Client: The target is 4a-hydroxytetrahydrobiopterin dehydratase from Ottowia: MSTLPGWRTTTLNAAPAIEKHWRLPGFRQAMALAQAVADLAEQLNHHPDLLVSYGHCTVRWTTHDAGGVTALDLDAARHTDALAERLGATAHTA

The starting nanobody, numbered sequentially along its chain, is: EVQLVESGGGLVQAGGSLRLSCAASGSISNIAAMGWYRQAPGKQRVVVASITSGGGTVYSNSVKGRFTISRDNAKNTVYLQMNSLKPEDTAVYYCWLVLESLEEYWGQGTQVTVSS

Modelled complex:
């Protein structure tokens, strides 16, 4: 068994999704994480929802064509964790 | 806890077919998705195909049109029909599932070897 620390299930457009919230020192740093995730999304050809606010970045993955969370989303979540770690973000549970 | 048992791997000539099966057992509730990953020698483990509890599917580009994932919900079993196999498909194939709790479980892996 492996886990995705800080990721939780939610509903997006009536479909299951997974999301995680990150803290950063300010808005520019939150945008930097969002940009890194955007670059990852282009590499994967699989795109998340991103929400940036002051000191926070929220990343939400789902597979729309499959109607929910698939292995692609779990992989994307693991890559997102690695990016956030390199950028000094800390997980934030609401 | 959940246990995953794969079967159906082996040696096959290029252009051939194999069917992988994976049965899940144990304390199974609220499976969100099941699927298959593969890991070629010296490579990272990558997604091959995944299927949601509602039947939606996703495939890697390298296997689209050749592989078909399916599931039998009554048996908690996922299948991978692999047609038109190529030497590049040689890998250890891992069964995978995730519960709605986001707990993931992995099989031990089954070797698929495609000879030219």
């Amino acid at each position: 068994m492996s886990t995705l620390p800080g990721w939780r299930t939610t509903t997006l457009n009536a479909a299951p999704a997974i999301e995680k919230h990150w803290r950063l020192p300010g808005f520019r740093q939150a945008m930097a994480l969002a940009q890194a995730v955007a670059d990852l999304a282009e590499q994967l050809n699989h795109h998340p929802d991103l929400l940036v606010s002051y000191g926070h970045c929220t990343v939400r993955w789902t597979t729309h064509d499959a109607g929910g969370v698939t292995a692609l989303d779990l992989d994307a979540a693991r890559h997102t964790d690695a990016l956030a770690e390199r950028l000094g973000a800390t997980a934030h549970t609401a | 806890e959940v246990q995953l048992v794969e079967s159906g791997g082996g040696l096959v000539q290029a252009g051939g077919s194999l069917r992988l099966s994976c049965a899940a057992s144990g304390s199974i509730s609220n499976i969100a998705a099941m699927g298959w990953y593969r890991q070629a020698p010296g490579k990272q483990r990558v997604v091959v195909a995944s299927i949601t509890s509602g039947g939606g599917t996703v495939y890697s580009n390298s296997v689209k049109g050749r592989f078909t994932i399916s599931r039998d919900n009554a048996k908690n079993t996922v299948y991978l029909q692999m047609n038109s196999l190529k030497p590049e498909d040689t890998a250890v194939y891992y069964c995978w599932l995730v519960l709605e709790s986001l707990e993931e479980y992995w099989g031990q892996g089954t070797q698929v070897t495609v000879s030219s």

Consultant: All structures and binding effects here are computed estimates, with no experimental test behind them.

Client: What does V58Y do?

Consultant: It is predicted to weaken binding severely. The binder's Val58, in CDR2, rests against the target's Thr70 and Leu72. With tyrosine there, the complex has no reliable modeled arrangement. A large aromatic ring probably cannot fit where the compact valine sits.

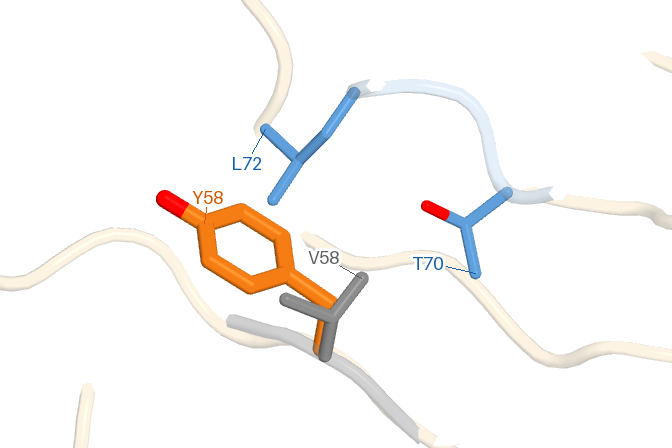
V58Y laid onto the earlier design's pose near Thr70 and Leu72, with the old side chain gray, the new one orange and target residues blue. In every panel, a dashed line is a polar contact in that particular model; a bond that most other predictions lack is treated as absent in the text.

Client: How about A33F+E104H?

Consultant: This variant is a far poorer predicted binder. The binder's Ala33, in CDR1, only grazes the target's Val69 and Thr70. Its Glu104, in CDR3, hydrogen bonds to the target's Ser2, lies against Leu74 and forms a salt bridge with Arg78. Histidine gives up the negative charge behind that bridge, but the variant's placement is uncertain and either edit could be responsible.

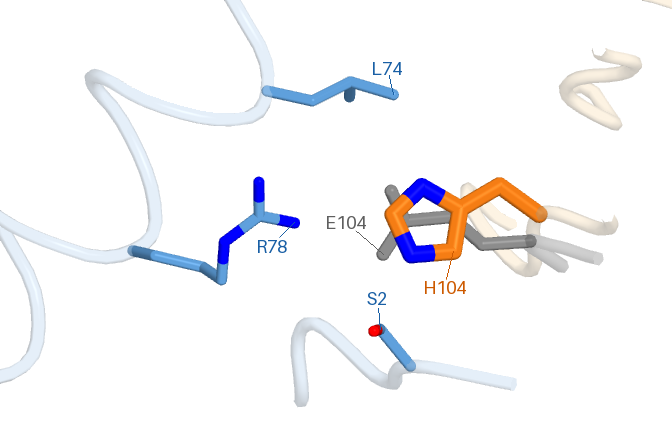
E104H with the target's Ser2, Leu74 and Arg78.

Client: And G56P+E104R?

Consultant: The predicted effect is strongly negative, with no trustworthy binding geometry. Arginine at binder position 104 would face the target's Arg78 with a like charge. Proline would constrain the CDR2 backbone at Gly56, which just brushes the target's Ala66. Both are plausible causes, and this pairing cannot separate them.

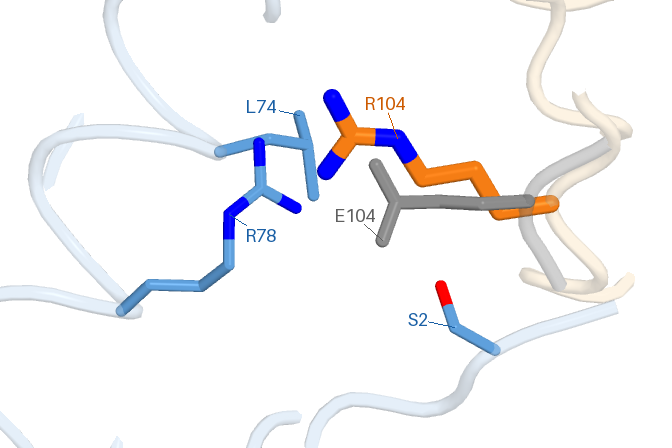
E104R laid onto the earlier design's pose near the target's Ser2, Leu74 and Arg78.

Client: What about A33F alone?

Consultant: It underperforms in silico. The ring reaches the target's Val69, Thr70, Ala71 and Leu74, but the binder's framework residues Tyr37 and Val47 lose their packing on Ala71 and Leu72, respectively. The binder's Glu104 also trades its backbone hydrogen bond with the target's Ser2 for bonds to Met1 and Thr3. The added bulk seems to shift the whole fit. The drop is smaller than with A33F+E104H, suggesting that the histidine does harm of its own.

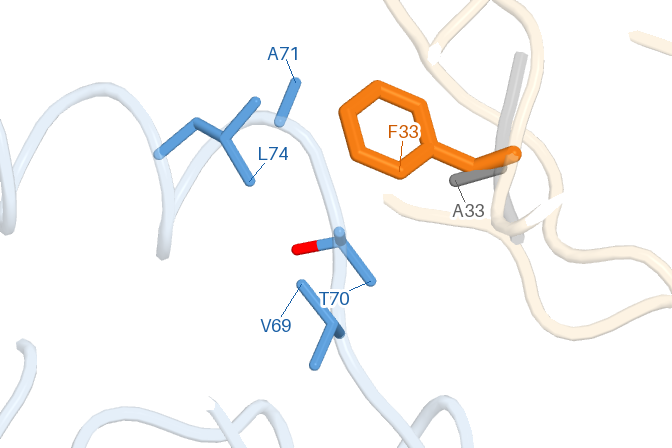
A33F with the target's Val69, Thr70, Ala71 and Leu74.

Client: Does E103Y change anything?

Consultant: Predicted binding is essentially unchanged. Glutamate and tyrosine at this CDR3 position both lie against the target's Met1, so that contact appears not to need a negative charge. The starting nanobody remains the best design so far.

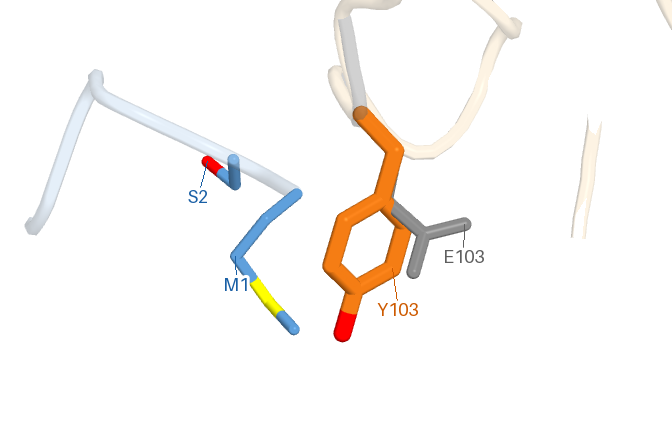
E103Y with the target's Met1 and Ser2.

Client: What happens with T52I+L102I?

Consultant: The pair is predicted to impair binding greatly. The binder's Thr52, in CDR2, touches the target's Ala66, while Leu102, in CDR3, nestles against Trp7, Arg8, Thr9 and Ile18. The first edit removes a hydroxyl and adds bulk, and the second moves a branch closer to the backbone. No dependable complex emerges to show which matters more.

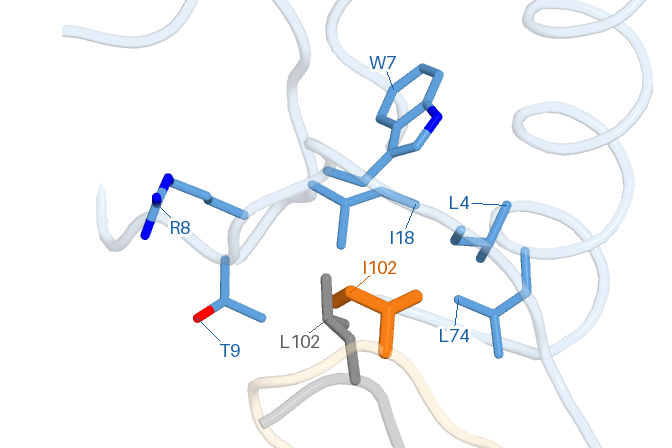
L102I with the target's Leu4, Trp7, Arg8, Thr9, Ile18 and Leu74.

Client: How does S50D fare?

Consultant: It performs about the same in silico. Like the serine it replaces in CDR2, aspartate packs on the target's Ala71 and hydrogen bonds to its backbone, and it also reaches Thr70. Elsewhere, the binder's Tyr37 loses its hydrogen bond to Arg78, Val47 leaves Leu72, and Val58 leaves Thr70. Keeping the bond to Ala71 may be why the edit is tolerated, but it is not carried forward.

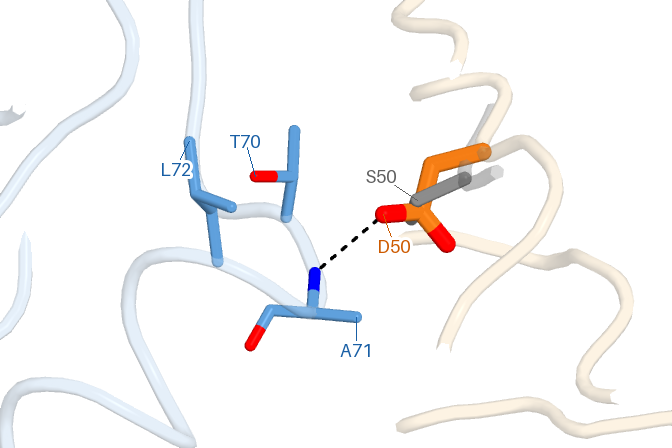
S50D with the target's Thr70, Ala71 and Leu72.

Client: And T57N?

Consultant: The predicted effect is neutral, so threonine stays. Either side chain at this CDR2 position only skims the target's Ala66, leaving little to gain or lose by exchanging one small polar residue for another.

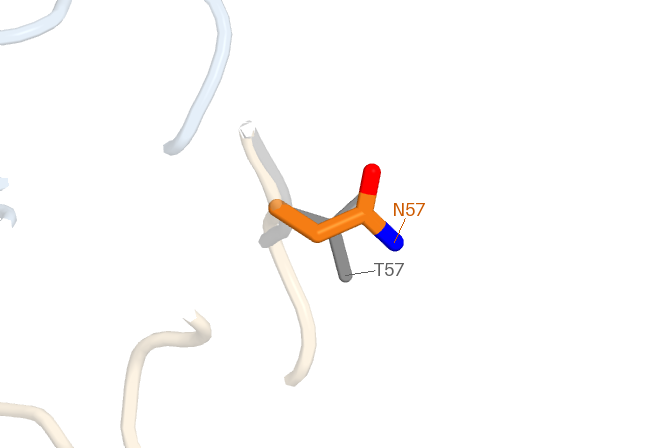
T57N, with no target residue close enough to be drawn.

Client: What comes of S50V+T52V?

Consultant: That variant underperforms badly in silico and has no convincing docked structure. Both edits remove a CDR2 hydroxyl. Valine's side chain cannot make a hydrogen bond like the one from the binder's Ser50 to the target's Ala71 backbone, which is a possible cause, though the edit beside the target's Ala66 may contribute too.

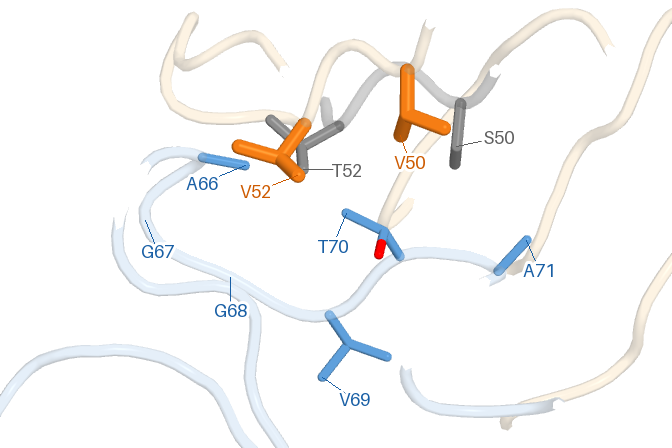
S50V+T52V with the target's Ala66, Gly67, Gly68, Val69, Thr70 and Ala71.

Client: What about T52L+L102P?

Consultant: Together they are predicted to weaken binding sharply. Leucine puts more bulk beside the target's Ala66. Proline stiffens CDR3 and removes the side chain that reaches the target's Trp7 and Ile18. With the binder's position unresolved, neither explanation can be singled out.

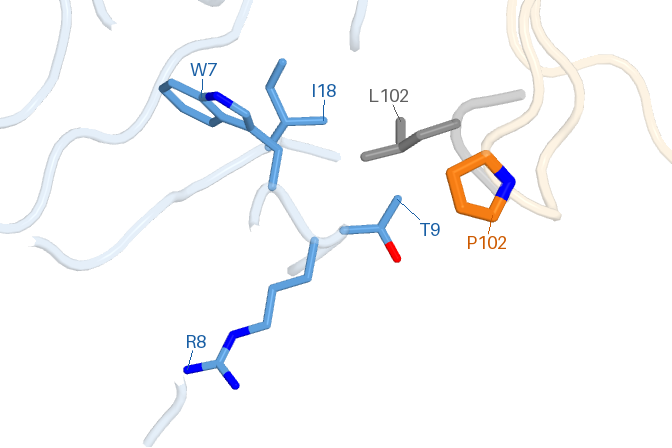
L102P laid onto the earlier design's pose near the target's Trp7, Arg8, Thr9 and Ile18.

Client: How does S50L do?

Consultant: It is a much poorer predicted binder, without a credible bound arrangement. Leucine is close in size to the tolerated aspartate, but its side chain cannot hydrogen bond to the target's Ala71 backbone. That suggests binder position 50 needs polarity, which also fits the result for S50V+T52V.

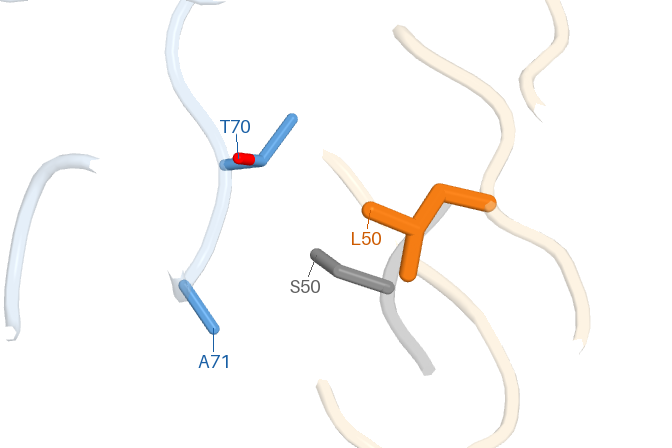
S50L with the target's Thr70 and Ala71.

Client: And A32L?

Consultant: This edit is predicted to strengthen binding substantially. The binder's Ala32, in CDR1, hardly reaches Val69 in a target loop, whereas leucine packs against it. The binder's Ser50 also gains contact with the target's Thr70. The longer nonpolar side chain probably fills spare room and shields the valine from water. This variant becomes the best design so far.

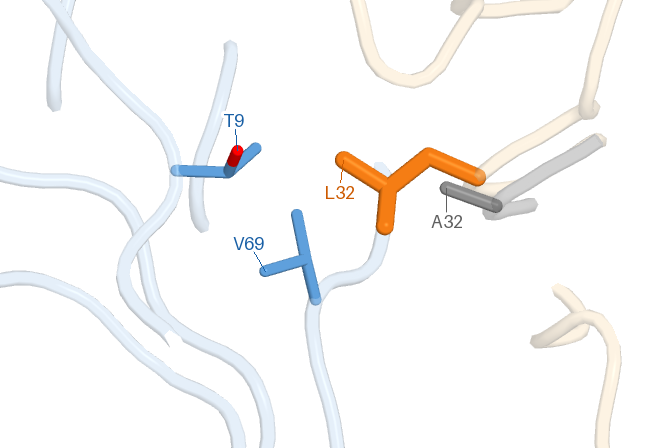
A32L with the target's Thr9 and Val69.

Client: With Leu32 in place, what does A33I+E100Q do?

Consultant: Its predicted effect is heavily negative. Ile33 packs on the target's Val69, Thr70 and Leu74, and Gln100, in CDR3, settles against Thr9, which the glutamate only grazed. However, the binder's Tyr37 loses its packing on Ala71 and its hydrogen bond to Arg78, and Val47 parts from Leu72. The resemblance to A33F suggests crowding at position 33, although E100Q may share the blame.

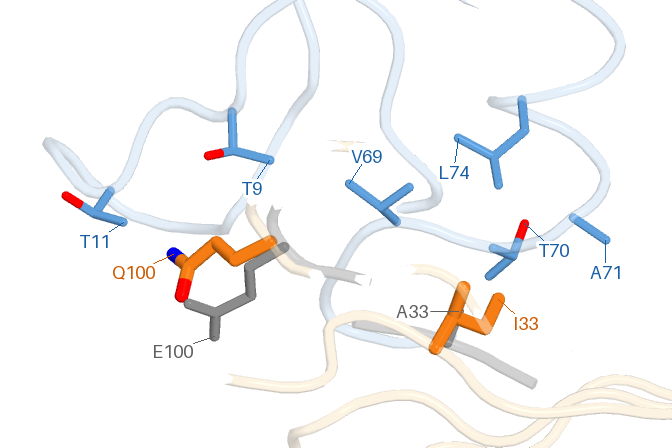
A33I+E100Q with the target's Thr9, Thr11, Val69, Thr70, Ala71 and Leu74.

Client: What about T52I on its own?

Consultant: It is predicted to impair binding. In the best design so far, the binder's Thr52 lies against the target's Ala66 and Gly68. Isoleucine loses both and touches Gly67 instead. This glycine-rich stretch offers mostly backbone, which likely suits a larger, purely nonpolar side chain poorly.

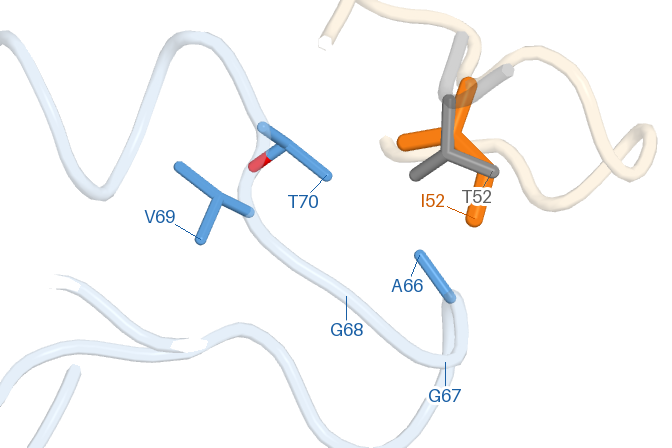
T52I with the target's Ala66, Gly67, Gly68, Val69 and Thr70.

Client: How does G56E+E100D compare?

Consultant: It underperforms by a wide margin in silico, and its binding geometry is uncertain. The binder's Gly56 and Glu100 make only glancing contact with the target's Ala66 and Thr9, respectively, so the contacts do not explain the drop. CDR2 might need glycine's flexibility, but neither edit is isolated.

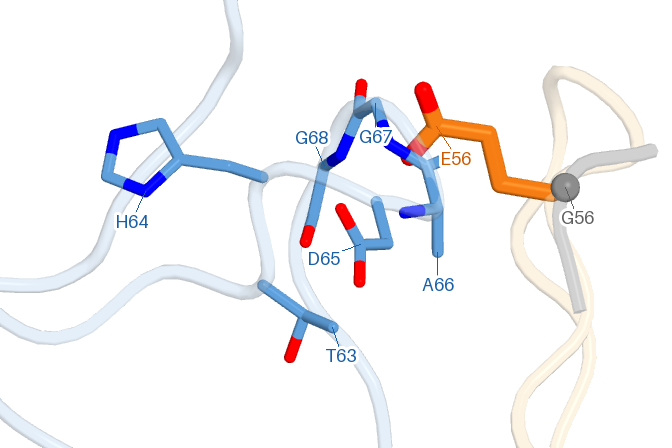
G56E laid onto the earlier design's pose near the target's Thr63, His64, Asp65, Ala66, Gly67 and Gly68.

Client: And A33N?

Consultant: Asparagine makes a far poorer predicted binder. It hydrogen bonds to the target's Val69 backbone and packs on Thr70, yet the binder's Val47 loses Leu72, Ser50 loses Thr70, and Thr52 loses Gly68. Every larger residue tried at position 33, polar or not, comes with losses elsewhere, so space seems to be the limit.

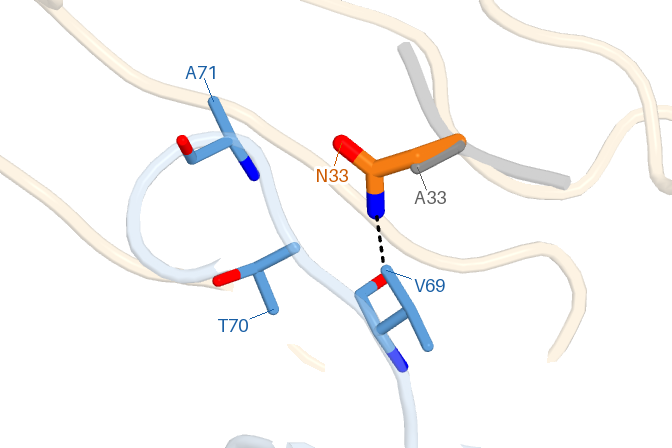
A33N with the target's Val69, Thr70 and Ala71.

Client: What does V58I do?

Consultant: It leaves predicted binding about level and is not kept. Isoleucine covers the target's Thr70 and Leu72 just as valine does. The site apparently has room for one extra carbon, though not for tyrosine's ring.

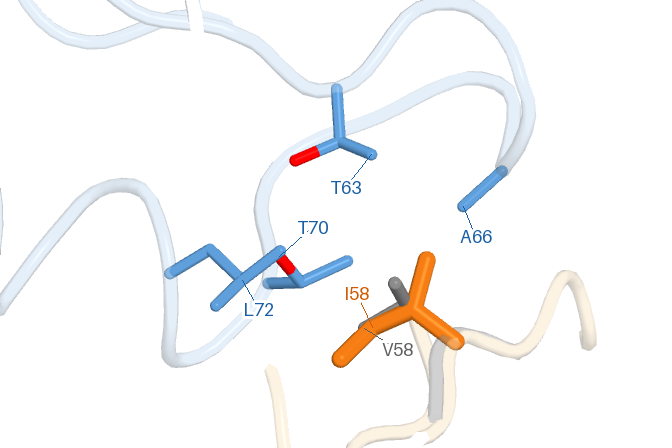
V58I with the target's Thr63, Ala66, Thr70 and Leu72.

Client: How about T52S?

Consultant: Serine is predicted to improve binding. It keeps threonine's packing on the target's Ala66 and Gly68 and adds a hydrogen bond to the Ala66 backbone. The binder's Ala33 now packs on Thr70, while Glu103 slips off Met1. Dropping the methyl group may let the hydroxyl approach the backbone more closely. With A32L+T52S, this is now the best design so far.

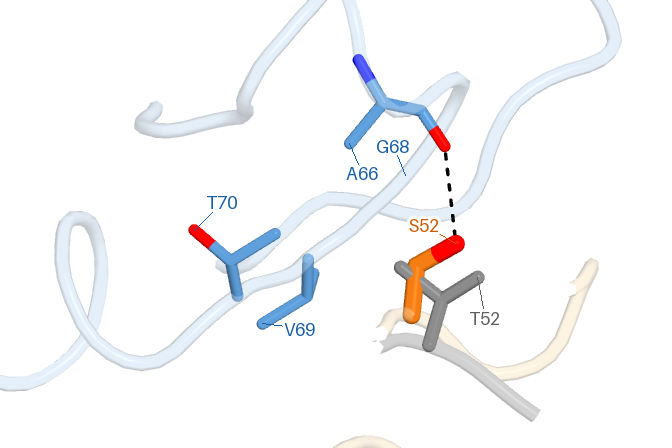
T52S with the target's Ala66, Gly68, Val69 and Thr70.

Client: And adding L102M+E103V?

Consultant: That variant outperforms the best design so far in silico, and both edits are kept. Met102 retains leucine's packing on the target's Trp7 and Ile18, gives up Arg8, and gains Leu4 through both packing and a backbone-to-backbone hydrogen bond. Val103 rests on the target's Met1, where glutamate had no steady contact. The binder's Glu104 recovers the hydrogen bonds to Ser2 seen in the starting design and also touches Leu4. CDR3 seems to lie more snugly along the target's N-terminus, though neither edit can be credited alone.

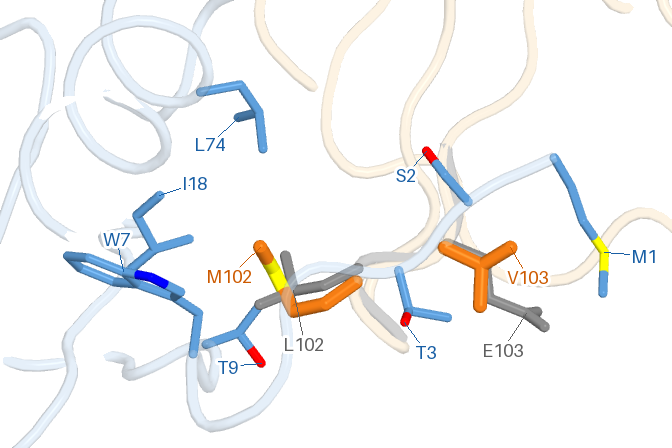
L102M+E103V with the target's Met1, Ser2, Thr3, Trp7, Thr9, Ile18 and Leu74.

Client: Which design is best overall?

Consultant: The one carrying A32L+T52S+L102M+E103V is a far better predicted binder than the start, and its interface is modeled with confidence. Its sequence is: EVQLVESGGGLVQAGGSLRLSCAASGSISNILAMGWYRQAPGKQRVVVASISSGGGTVYSNSVKGRFTISRDNAKNTVYLQMNSLKPEDTAVYYCWLVLESMVEYWGQGTQVTVSS

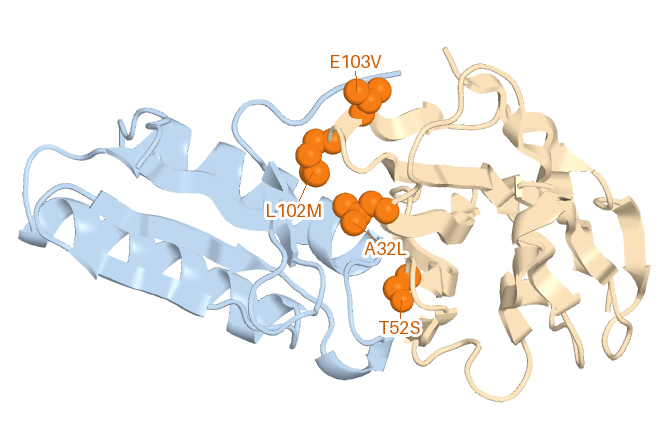
The whole final complex, with the target pale blue, the binder pale orange and side chains that differ from the start as orange spheres.

Client: So what does this target want from a binder?

Consultant: The predictions favor nonpolar packing around the target's Val69 to Leu74, with small polar side chains meeting exposed backbone. Leucine at binder position 32, the largest gain, covers the target's Val69 and Thr9. Valine or isoleucine at 58 suits Thr70 and Leu72. Position 50 favors serine or aspartate for the Ala71 backbone, and position 52 favors serine for the Ala66 backbone.

The binder's Tyr37, Val47, Trp96 and Val98 cover the target helix bearing Ala71, Leu72, Leu74 and Asp75, though no variant tests them directly. Along the target's N-terminus, the favored combination is the binder's Met102 against Leu4, Trp7 and Ile18, Val103 and Tyr105 against Met1, and an acidic Glu104 linking Ser2 and Arg78.

The predictions argue against enlarging the binder's Ala33, putting nonpolar bulk at 50 or 52, or placing tyrosine at 58. Replacing Gly56, Glu100 or Glu104, or putting isoleucine or proline at 102, also looks risky, although that evidence comes only from paired edits. Added contacts appear to help when the surrounding fit survives them.